Client: The target is a response regulatory domain-containing protein from a candidate bacterial phylum, and the binder is a 64-residue minibinder. What is this target, and where does the binder sit? The sequences are:
Target sequence: MRIQRILIVDDSLVIRDVLREFLRGRYEIDTAANASQALAAFARRSPDLILLDIRMPGVDGLSLLRSFRDTGMQVPIFVMTGYASLEVARDALDSGATAYLPKPFDLRHLDRLIADALGTAEVQPTA
Starting binder: MSKKEKLQEKWQQFILVLQLLEYIGSPLAEEFKKFKEYSEKNFEKDIEEIIKKIEEYLELLKNQ

Modelled complex:
């Protein structure tokens, strides 16, 4: 069984470092601080799952989500946000997000969600 | 950014960091947990001091 790859997109160094340290050893971790870095990272090595912060400066995070989906990829994308609402959750899911994670989330719950998505990824595509 | 919005941002970071420290068994977890409990009881009274202390804690961890 090959080690699976997760791309973490968040403009906060603290958030990227926490997630990398928590998940490393079980997954191979790539990080990106902005949309340009995220697209470049994706082009270099396709991830098996993406954690995406939609509240990054200068970027409509839902537009980045749609850009990933426009490539035809079916990779699970979990959306993270510091501002939770039913409207934000609905917009993220309508744009193709696999899950919605208001910050701060429980790290062990995140771990279970990732394992479930990577073990059941073929059942969630809505393309 | 208002003080309340800044606290929310820093608090989110702090809580995630605390969870990581607990997961790896760091001796710092106990200190952070005590600060969390203090902050929850004194949030409105000490908002600026709480923000400043969180920033100090997060800065210390950058060197690890």
């Amino acid at each position: 069984m090959r080690i699976q790859r997760i791309l973490i997109v968040d403009d906060s160094l603290v958030i990227r470092d926490v997630l990398r340290e928590f998940l490393r050893g079980r997954y191979e971790i790539d990080t990106a601080a902005n949309a340009s870095q995220a697209l470049a990272a994706f082009a270099r090595r396709s991830p098996d799952l993406i954690l995406l912060d939609i509240r990054m400066p200068g970027v409509d995070g839902l537009s980045l989500l749609r850009s990933f989906r426009d490539t035809g990829m079916q990779v699970p994308i979990f959306v993270m946000t510091g501002y939770a609402s039913l409207e934000v959750a609905r917009d993220a899911l309508d744009s193709g997000a696999t899950a919605y994670l208001p910050k701060p989330f429980d790290l062990r719950h995140l771990d279970r969600l990732i394992a479930d998505a990577l073990g059941t990824a073929e059942v969630q595509p809505t393309a | 950014m208002s003080k309340k919005e800044k606290l929310q941002e820093k608090w989110q970071q702090f809580i995630l960091v605390l969870q990581l420290l607990e997961y790896i068994g760091s001796p710092l977890a106990e200190e952070f947990k005590k600060f969390k409990e203090y902050s929850e009881k004194n949030f409105e009274k000490d908002i600026e001091e709480i923000i400043k202390k969180i920033e100090e804690y997060l800065e210390l961890l950058k060197n690890q």

Consultant: Response regulators are bacterial signalling proteins, typically switched by phosphorylation. The site here combines a target helix (L13 to F22, with S12 just before it) and nearby loops, mainly G82 and K103 to D106, leading into L107. It is largely greasy, with polar backbone exposed in the loops. The binder's helix 1 does most of the work: Q8 and Q12 hydrogen-bond to the backbone of G82, Q13 to S12, and Q19 to the backbone of F105 and L107. I15, L16, V17, L20 and Y23 supply nonpolar contacts, and L58 on helix 2 reaches V14. Every structure and every outcome we discuss is computed, not measured: better or worse means a shift in how favourably a structure prediction model rates the interface.

Client: Give me a call on L20P, in the middle of helix 1: keep, cut, or indifferent?

Consultant: Cut; predicted binding worsens sharply. In the parent, L20 rests against target residues V18, E21 and F22. With P20 the model no longer places the binder with confidence. Proline disrupts helices, which probably explains it. L20 stays.

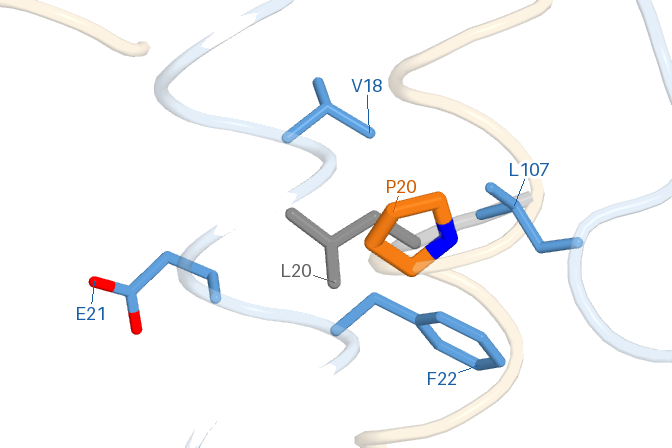
L20P, with the old side chain gray, the new one orange and target residues V18, E21, F22 and L107 blue, laid onto the parent's pose. Dashes in these pictures mark polar contacts in a single prediction; the discussion ignores those that don't recur across predictions.

Client: Could you give me your best estimate of whether Q8M + Q13Y + L16R + L58V strengthens, weakens or preserves binding to the target?

Consultant: Weakens, by this estimate, and by a wide margin. The parent's Q8 bonds to the G82 backbone, Q13 bonds to S12 and touches V14 and I15, L16 covers F105 and L107, and L58 meets V14. None of the four replacements has a dependable predicted position. Putting a charge at the greasy position 16 is a plausible problem, but nothing here separates the four. The parent is unchanged.

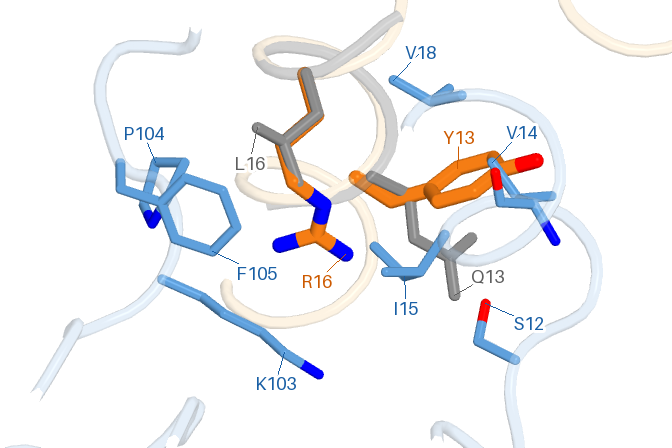
L16R and Q13Y from the four-part variant, laid onto the parent's pose near target residues S12, V14, I15, V18, K103, P104 and F105.

Client: Choose one label for L16M, on its own: beneficial, detrimental, or neutral.

Consultant: Beneficial, in prediction. L16 touches F105 and L107; M16 touches I15, P104 and F105 instead. Methionine is nonpolar and flexible, so it may suit this junction of target helix and loop better. M16 is carried into the parent.

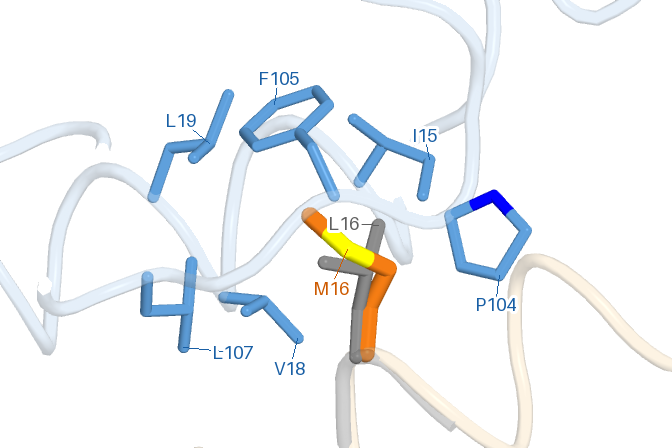
L16M beside target residues I15, V18, L19, P104, F105 and L107.

Client: Comment on whether Y23D, towards the end of helix 1, favours or disfavours binding to the target.

Consultant: It disfavours binding, the model predicts. Y23 lies against F22. D23 still touches F22 and gains a salt bridge with the target's R108, while the binder's Q12 loses its contact with P104. The new charge pairing apparently doesn't repay the loss of an aromatic ring beside F22. Y23 stays.

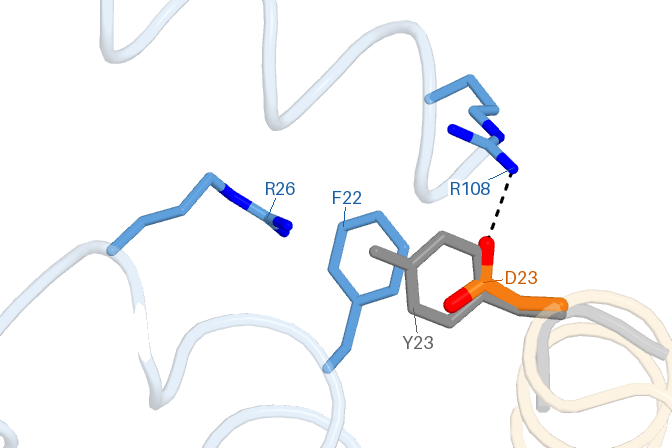
Y23D beside target residues F22, R26 and R108.

Client: Suppose M16Y were present, replacing the newly adopted methionine. Would this binder become a poorer binder of the target?

Consultant: Yes, a much poorer one, as predicted. M16 holds I15, P104 and F105, whereas Y16 leaves the model without a trustworthy placement. Tyrosine is bulkier and more rigid, so it may simply not fit. M16 stays.

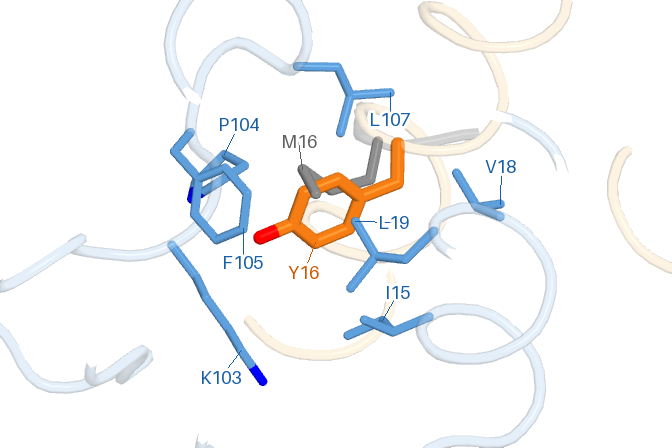
M16Y beside target residues I15, V18, L19, K103, P104, F105 and L107.

Client: Give me a call on L20F: keep, cut, or indifferent?

Consultant: Cut; predicted binding worsens. L20 reaches V18, E21 and F22; F20 keeps E21 and F22 but loses V18. The larger aromatic ring seems a poorer match for this spot than leucine. L20 stays again.

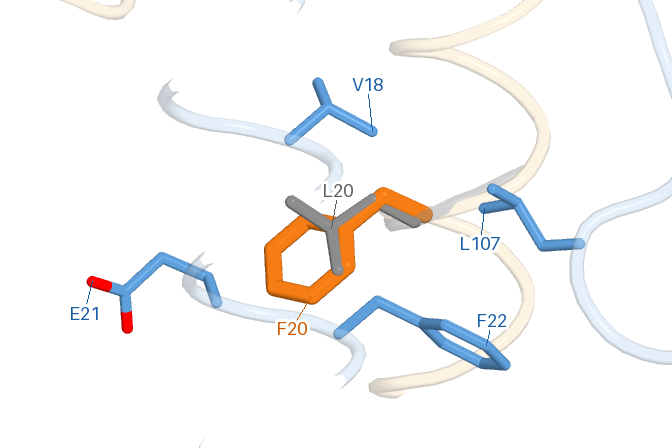
L20F beside target residues V18, E21, F22 and L107.

Client: Could you give me your best estimate of whether V17F strengthens, weakens or preserves binding to the target?

Consultant: Strengthens, by this estimate. Both V17 and F17 contact V18, so the direct contact hardly distinguishes them. The visible change is on helix 2, where the binder's L61 now meets V14 and D17. Added bulk on helix 1 may help bring that about, though this is only an inference. F17 joins the parent.

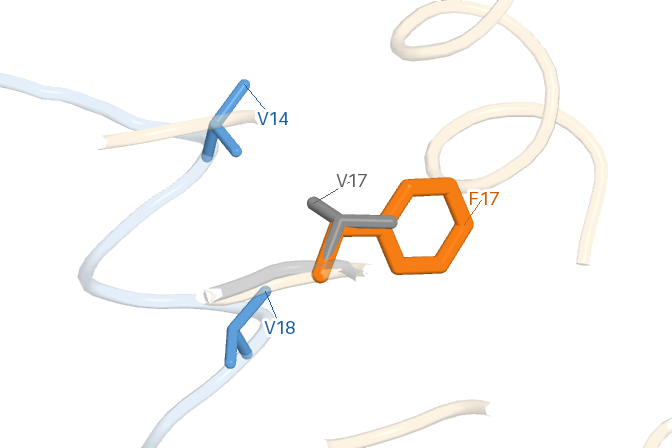
V17F beside target residues V14 and V18.

Client: Choose one label for E31K, at the start of the binder's second helix: beneficial, detrimental, or neutral.

Consultant: Beneficial, in prediction. Neither E31 nor K31 makes a lasting contact with the target, so the contacts don't explain the gain. The replacement does swap a negative charge for a positive one, but how that would help is unclear. K31 is carried forward.

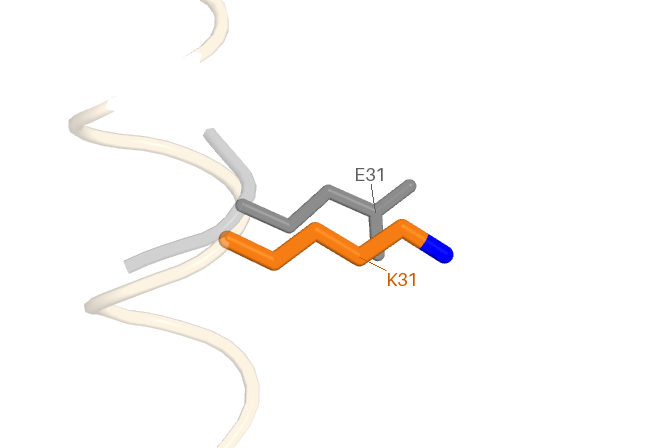
E31K, with no target residue close enough to be drawn.

Client: Comment on whether Q19W favours or disfavours binding to the target.

Consultant: It strongly disfavours binding in the prediction. Q19 hydrogen-bonds to the backbone of F105 and L107 and also touches L107. W19 keeps the L107 contact and adds D106, but both hydrogen bonds go. Extra aromatic surface probably can't replace them. Q19 stays.

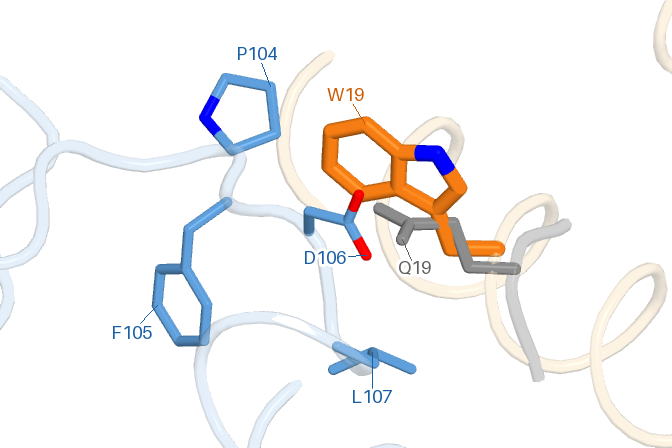
Q19W beside target residues P104, F105, D106 and L107.

Client: Suppose Y23L were present. Would this binder become a poorer binder of the target?

Consultant: Yes, a far poorer one by prediction. Y23 lies against F22, and L23 has no reliable modelled position. Leucine is greasy but lacks a ring, so, as with Y23D, the aromatic group looks important beside F22. Y23 stays.

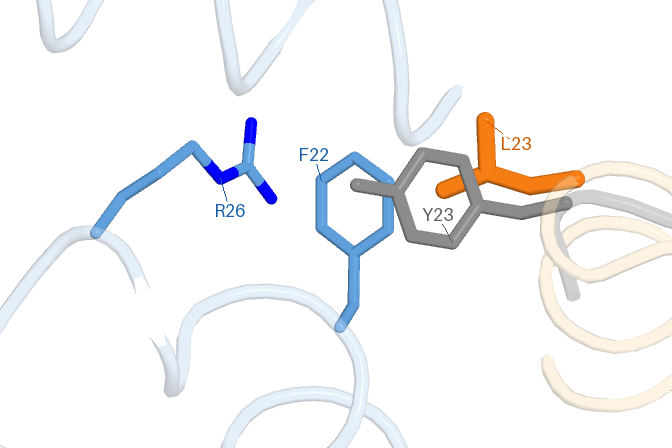
Y23L, laid onto the parent's pose, near target residues F22 and R26.

Client: Give me a call on L20V: keep, cut, or indifferent?

Consultant: Cut; predicted binding worsens sharply. V20 retains V18 and E21 but loses F22. Valine is shorter than leucine, which probably leaves it short of that ring. L20 remains in the parent.

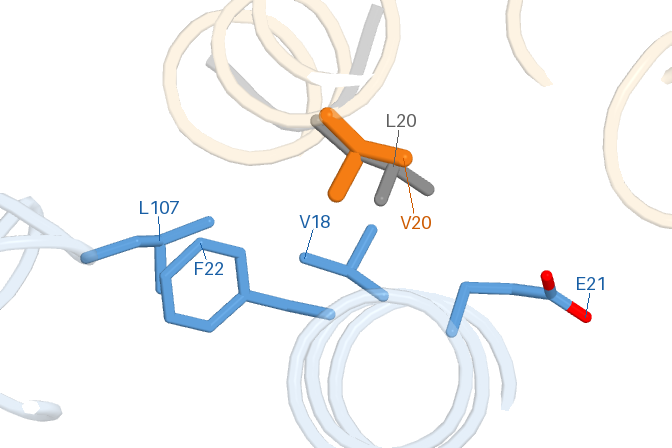
L20V beside target residues V18, E21, F22 and L107.

Client: Could you give me your best estimate of whether I15F, on helix 1, strengthens, weakens or preserves binding to the target?

Consultant: Weakens, by this estimate, and heavily. I15 and F15 both contact P104, so the contact list doesn't account for the drop. Phenylalanine's greater size may be poorly tolerated here. I15 stays.

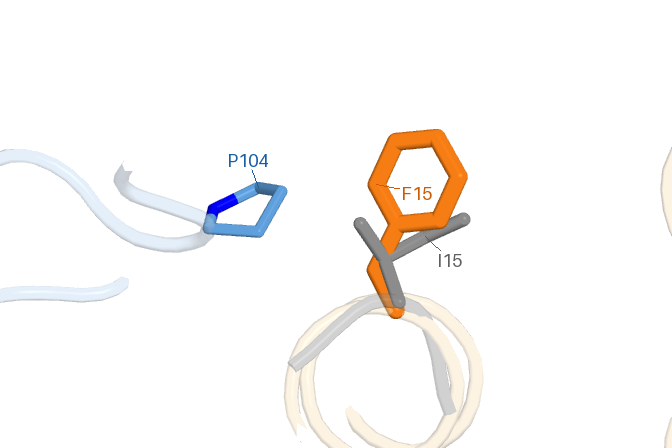
I15F beside target residue P104.

Client: Choose one label for Q8R + Q12T + F17A + K62L: beneficial, detrimental, or neutral.

Consultant: Beneficial as a set, in prediction. Q8 and Q12 both give up their hydrogen bonds to the G82 backbone: R8 only grazes G82, and T12 keeps just K103 and P104. A17 makes only a marginal contact with V18, where F17 had a firm one. On helix 2, K62 has a faint contact with L13, whereas L62 covers L13, V14 and D17 as neighbouring L61 loses V14 and D17. The greasy L62 is a likely contributor, but the set can't assign credit. All four join the parent.

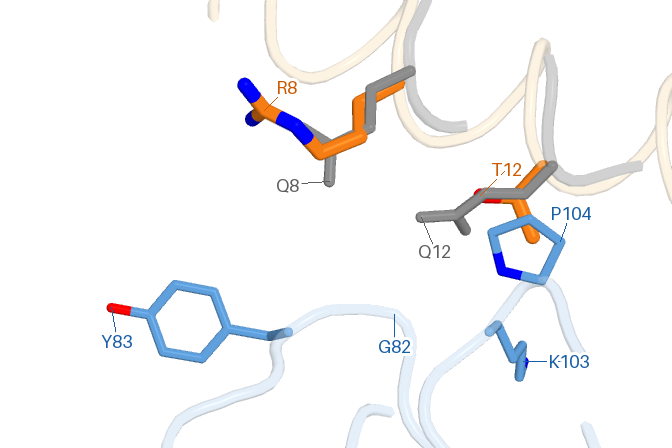
Q12T and Q8R from the four-part variant, beside target residues G82, Y83, K103 and P104.

Client: Comment on whether A17V, which restores the original valine at that position, favours or disfavours binding to the target.

Consultant: It strongly disfavours binding, the model predicts. V17 makes firmer contact with V18 than A17 does, yet L62 loses L13. With L62 in place, the larger side chain may crowd the arrangement, but the contacts explain only part of so large a drop. A17 stays.

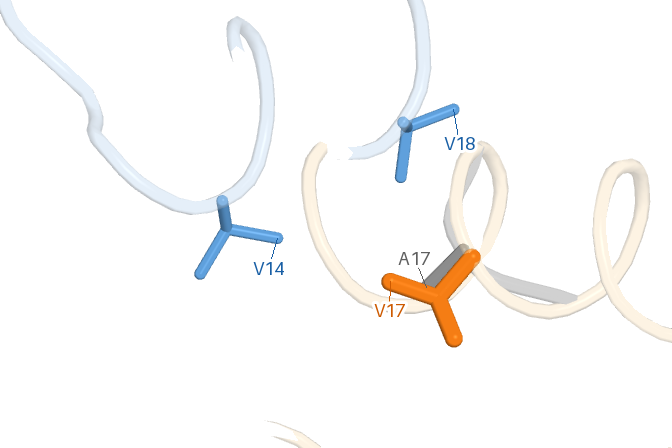
A17V beside target residues V14 and V18.

Client: Suppose M16L + Y57F + L58M + L62K were present. Would this binder become a poorer binder of the target?

Consultant: Yes, a much poorer one, as predicted. L16 trades P104 for L107, Y57 and F57 both lack a steady target contact, M58 has only a weak hold on V14, and K62 loses L13, V14 and D17. Placing a charged lysine where leucine covered a greasy patch is a reasonable suspect, though the four can't be separated. The parent holds.

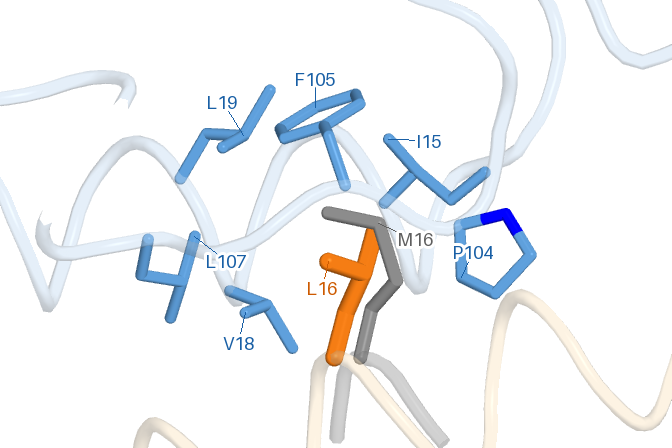
M16L from the four-part variant, beside target residues I15, V18, L19, P104, F105 and L107.

Client: Give me a call on A17M + L58M + L61M + L62K: keep, cut, or indifferent?

Consultant: Cut; predicted binding worsens. M17 gains a firm contact with V18 and M58 keeps V14. But M61 loses L61's slight contacts with V14 and V18, and K62 again loses all three of its partners. The gain on helix 1 evidently doesn't offset the rest, whichever replacement matters most. None is adopted.

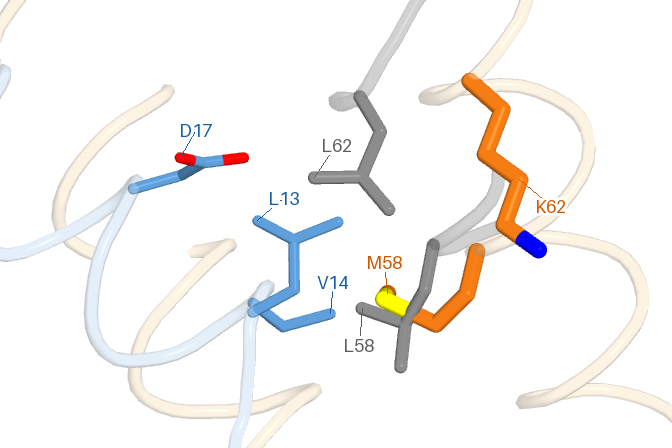
L62K and L58M from the four-part variant, beside target residues L13, V14 and D17.

Client: Could you give me your best estimate of whether T12V strengthens, weakens or preserves binding to the target?

Consultant: Preserves it, by this estimate. T12 touches K103 and P104; V12 keeps only K103. The two side chains are similar in size, so swapping a hydroxyl for a methyl seems to matter little here. T12 stays.

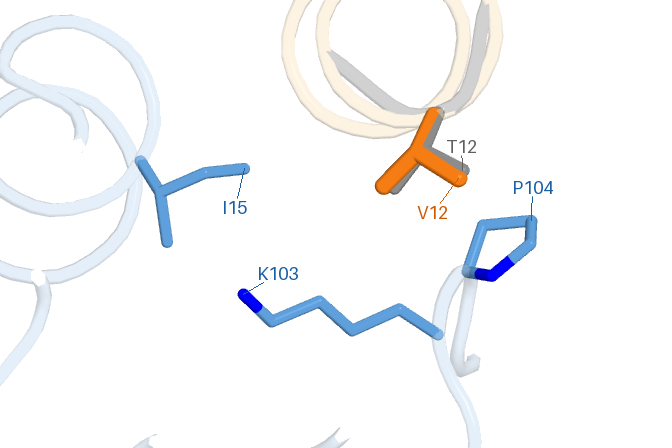
T12V beside target residues I15, K103 and P104.

Client: Which design is best overall, then?

Consultant: The parent that T12V was tested against. It differs from the start by Q8R, Q12T, L16M, V17A, E31K and K62L, and it is predicted to bind far better, with a confidently modelled interface. Whether it really binds is unknown.
Final binder: MSKKEKLREKWTQFIMALQLLEYIGSPLAEKFKKFKEYSEKNFEKDIEEIIKKIEEYLELLLNQ

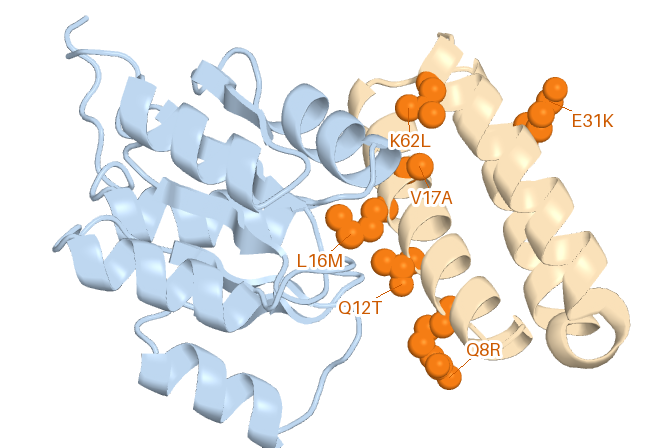
The whole final complex, target pale blue and binder pale orange, with the side chains that differ from the start as orange spheres.

Client: What does this target want from a binder?

Consultant: The predictions favour a greasy helix 1 with a few well-placed polar groups. Position 20 wants leucine: proline, phenylalanine and valine all score worse. Position 23 wants tyrosine's ring against F22, since neither a charge nor a plain greasy chain replaces it. Position 16 favours methionine over leucine and tyrosine, though leucine's return was tested only in a group. Position 15 favours isoleucine over phenylalanine.

Q19 should stay, because its hydrogen bonds to the F105 and L107 backbone appear worth more than tryptophan's bulk. Q13 bonds to S12 and is best left alone, though its only replacement came in a group. Position 12 tolerates threonine or valine, and the G82 hydrogen bonds look dispensable in the final arrangement.

On helix 2, leucine at 62 covers L13, V14 and D17, and both groups that put lysine back score worse. L58 also looks worth keeping, with the same doubt about grouped changes. Position 17 depends on its surroundings: phenylalanine helps in the earlier parent, while alanine beats valine once L62 is present. K31 helps for reasons the contacts don't show.

What to avoid, then, is proline within helix 1, bulky rings at 15, 16 or 19, and any trade of a snug greasy contact for a new charge.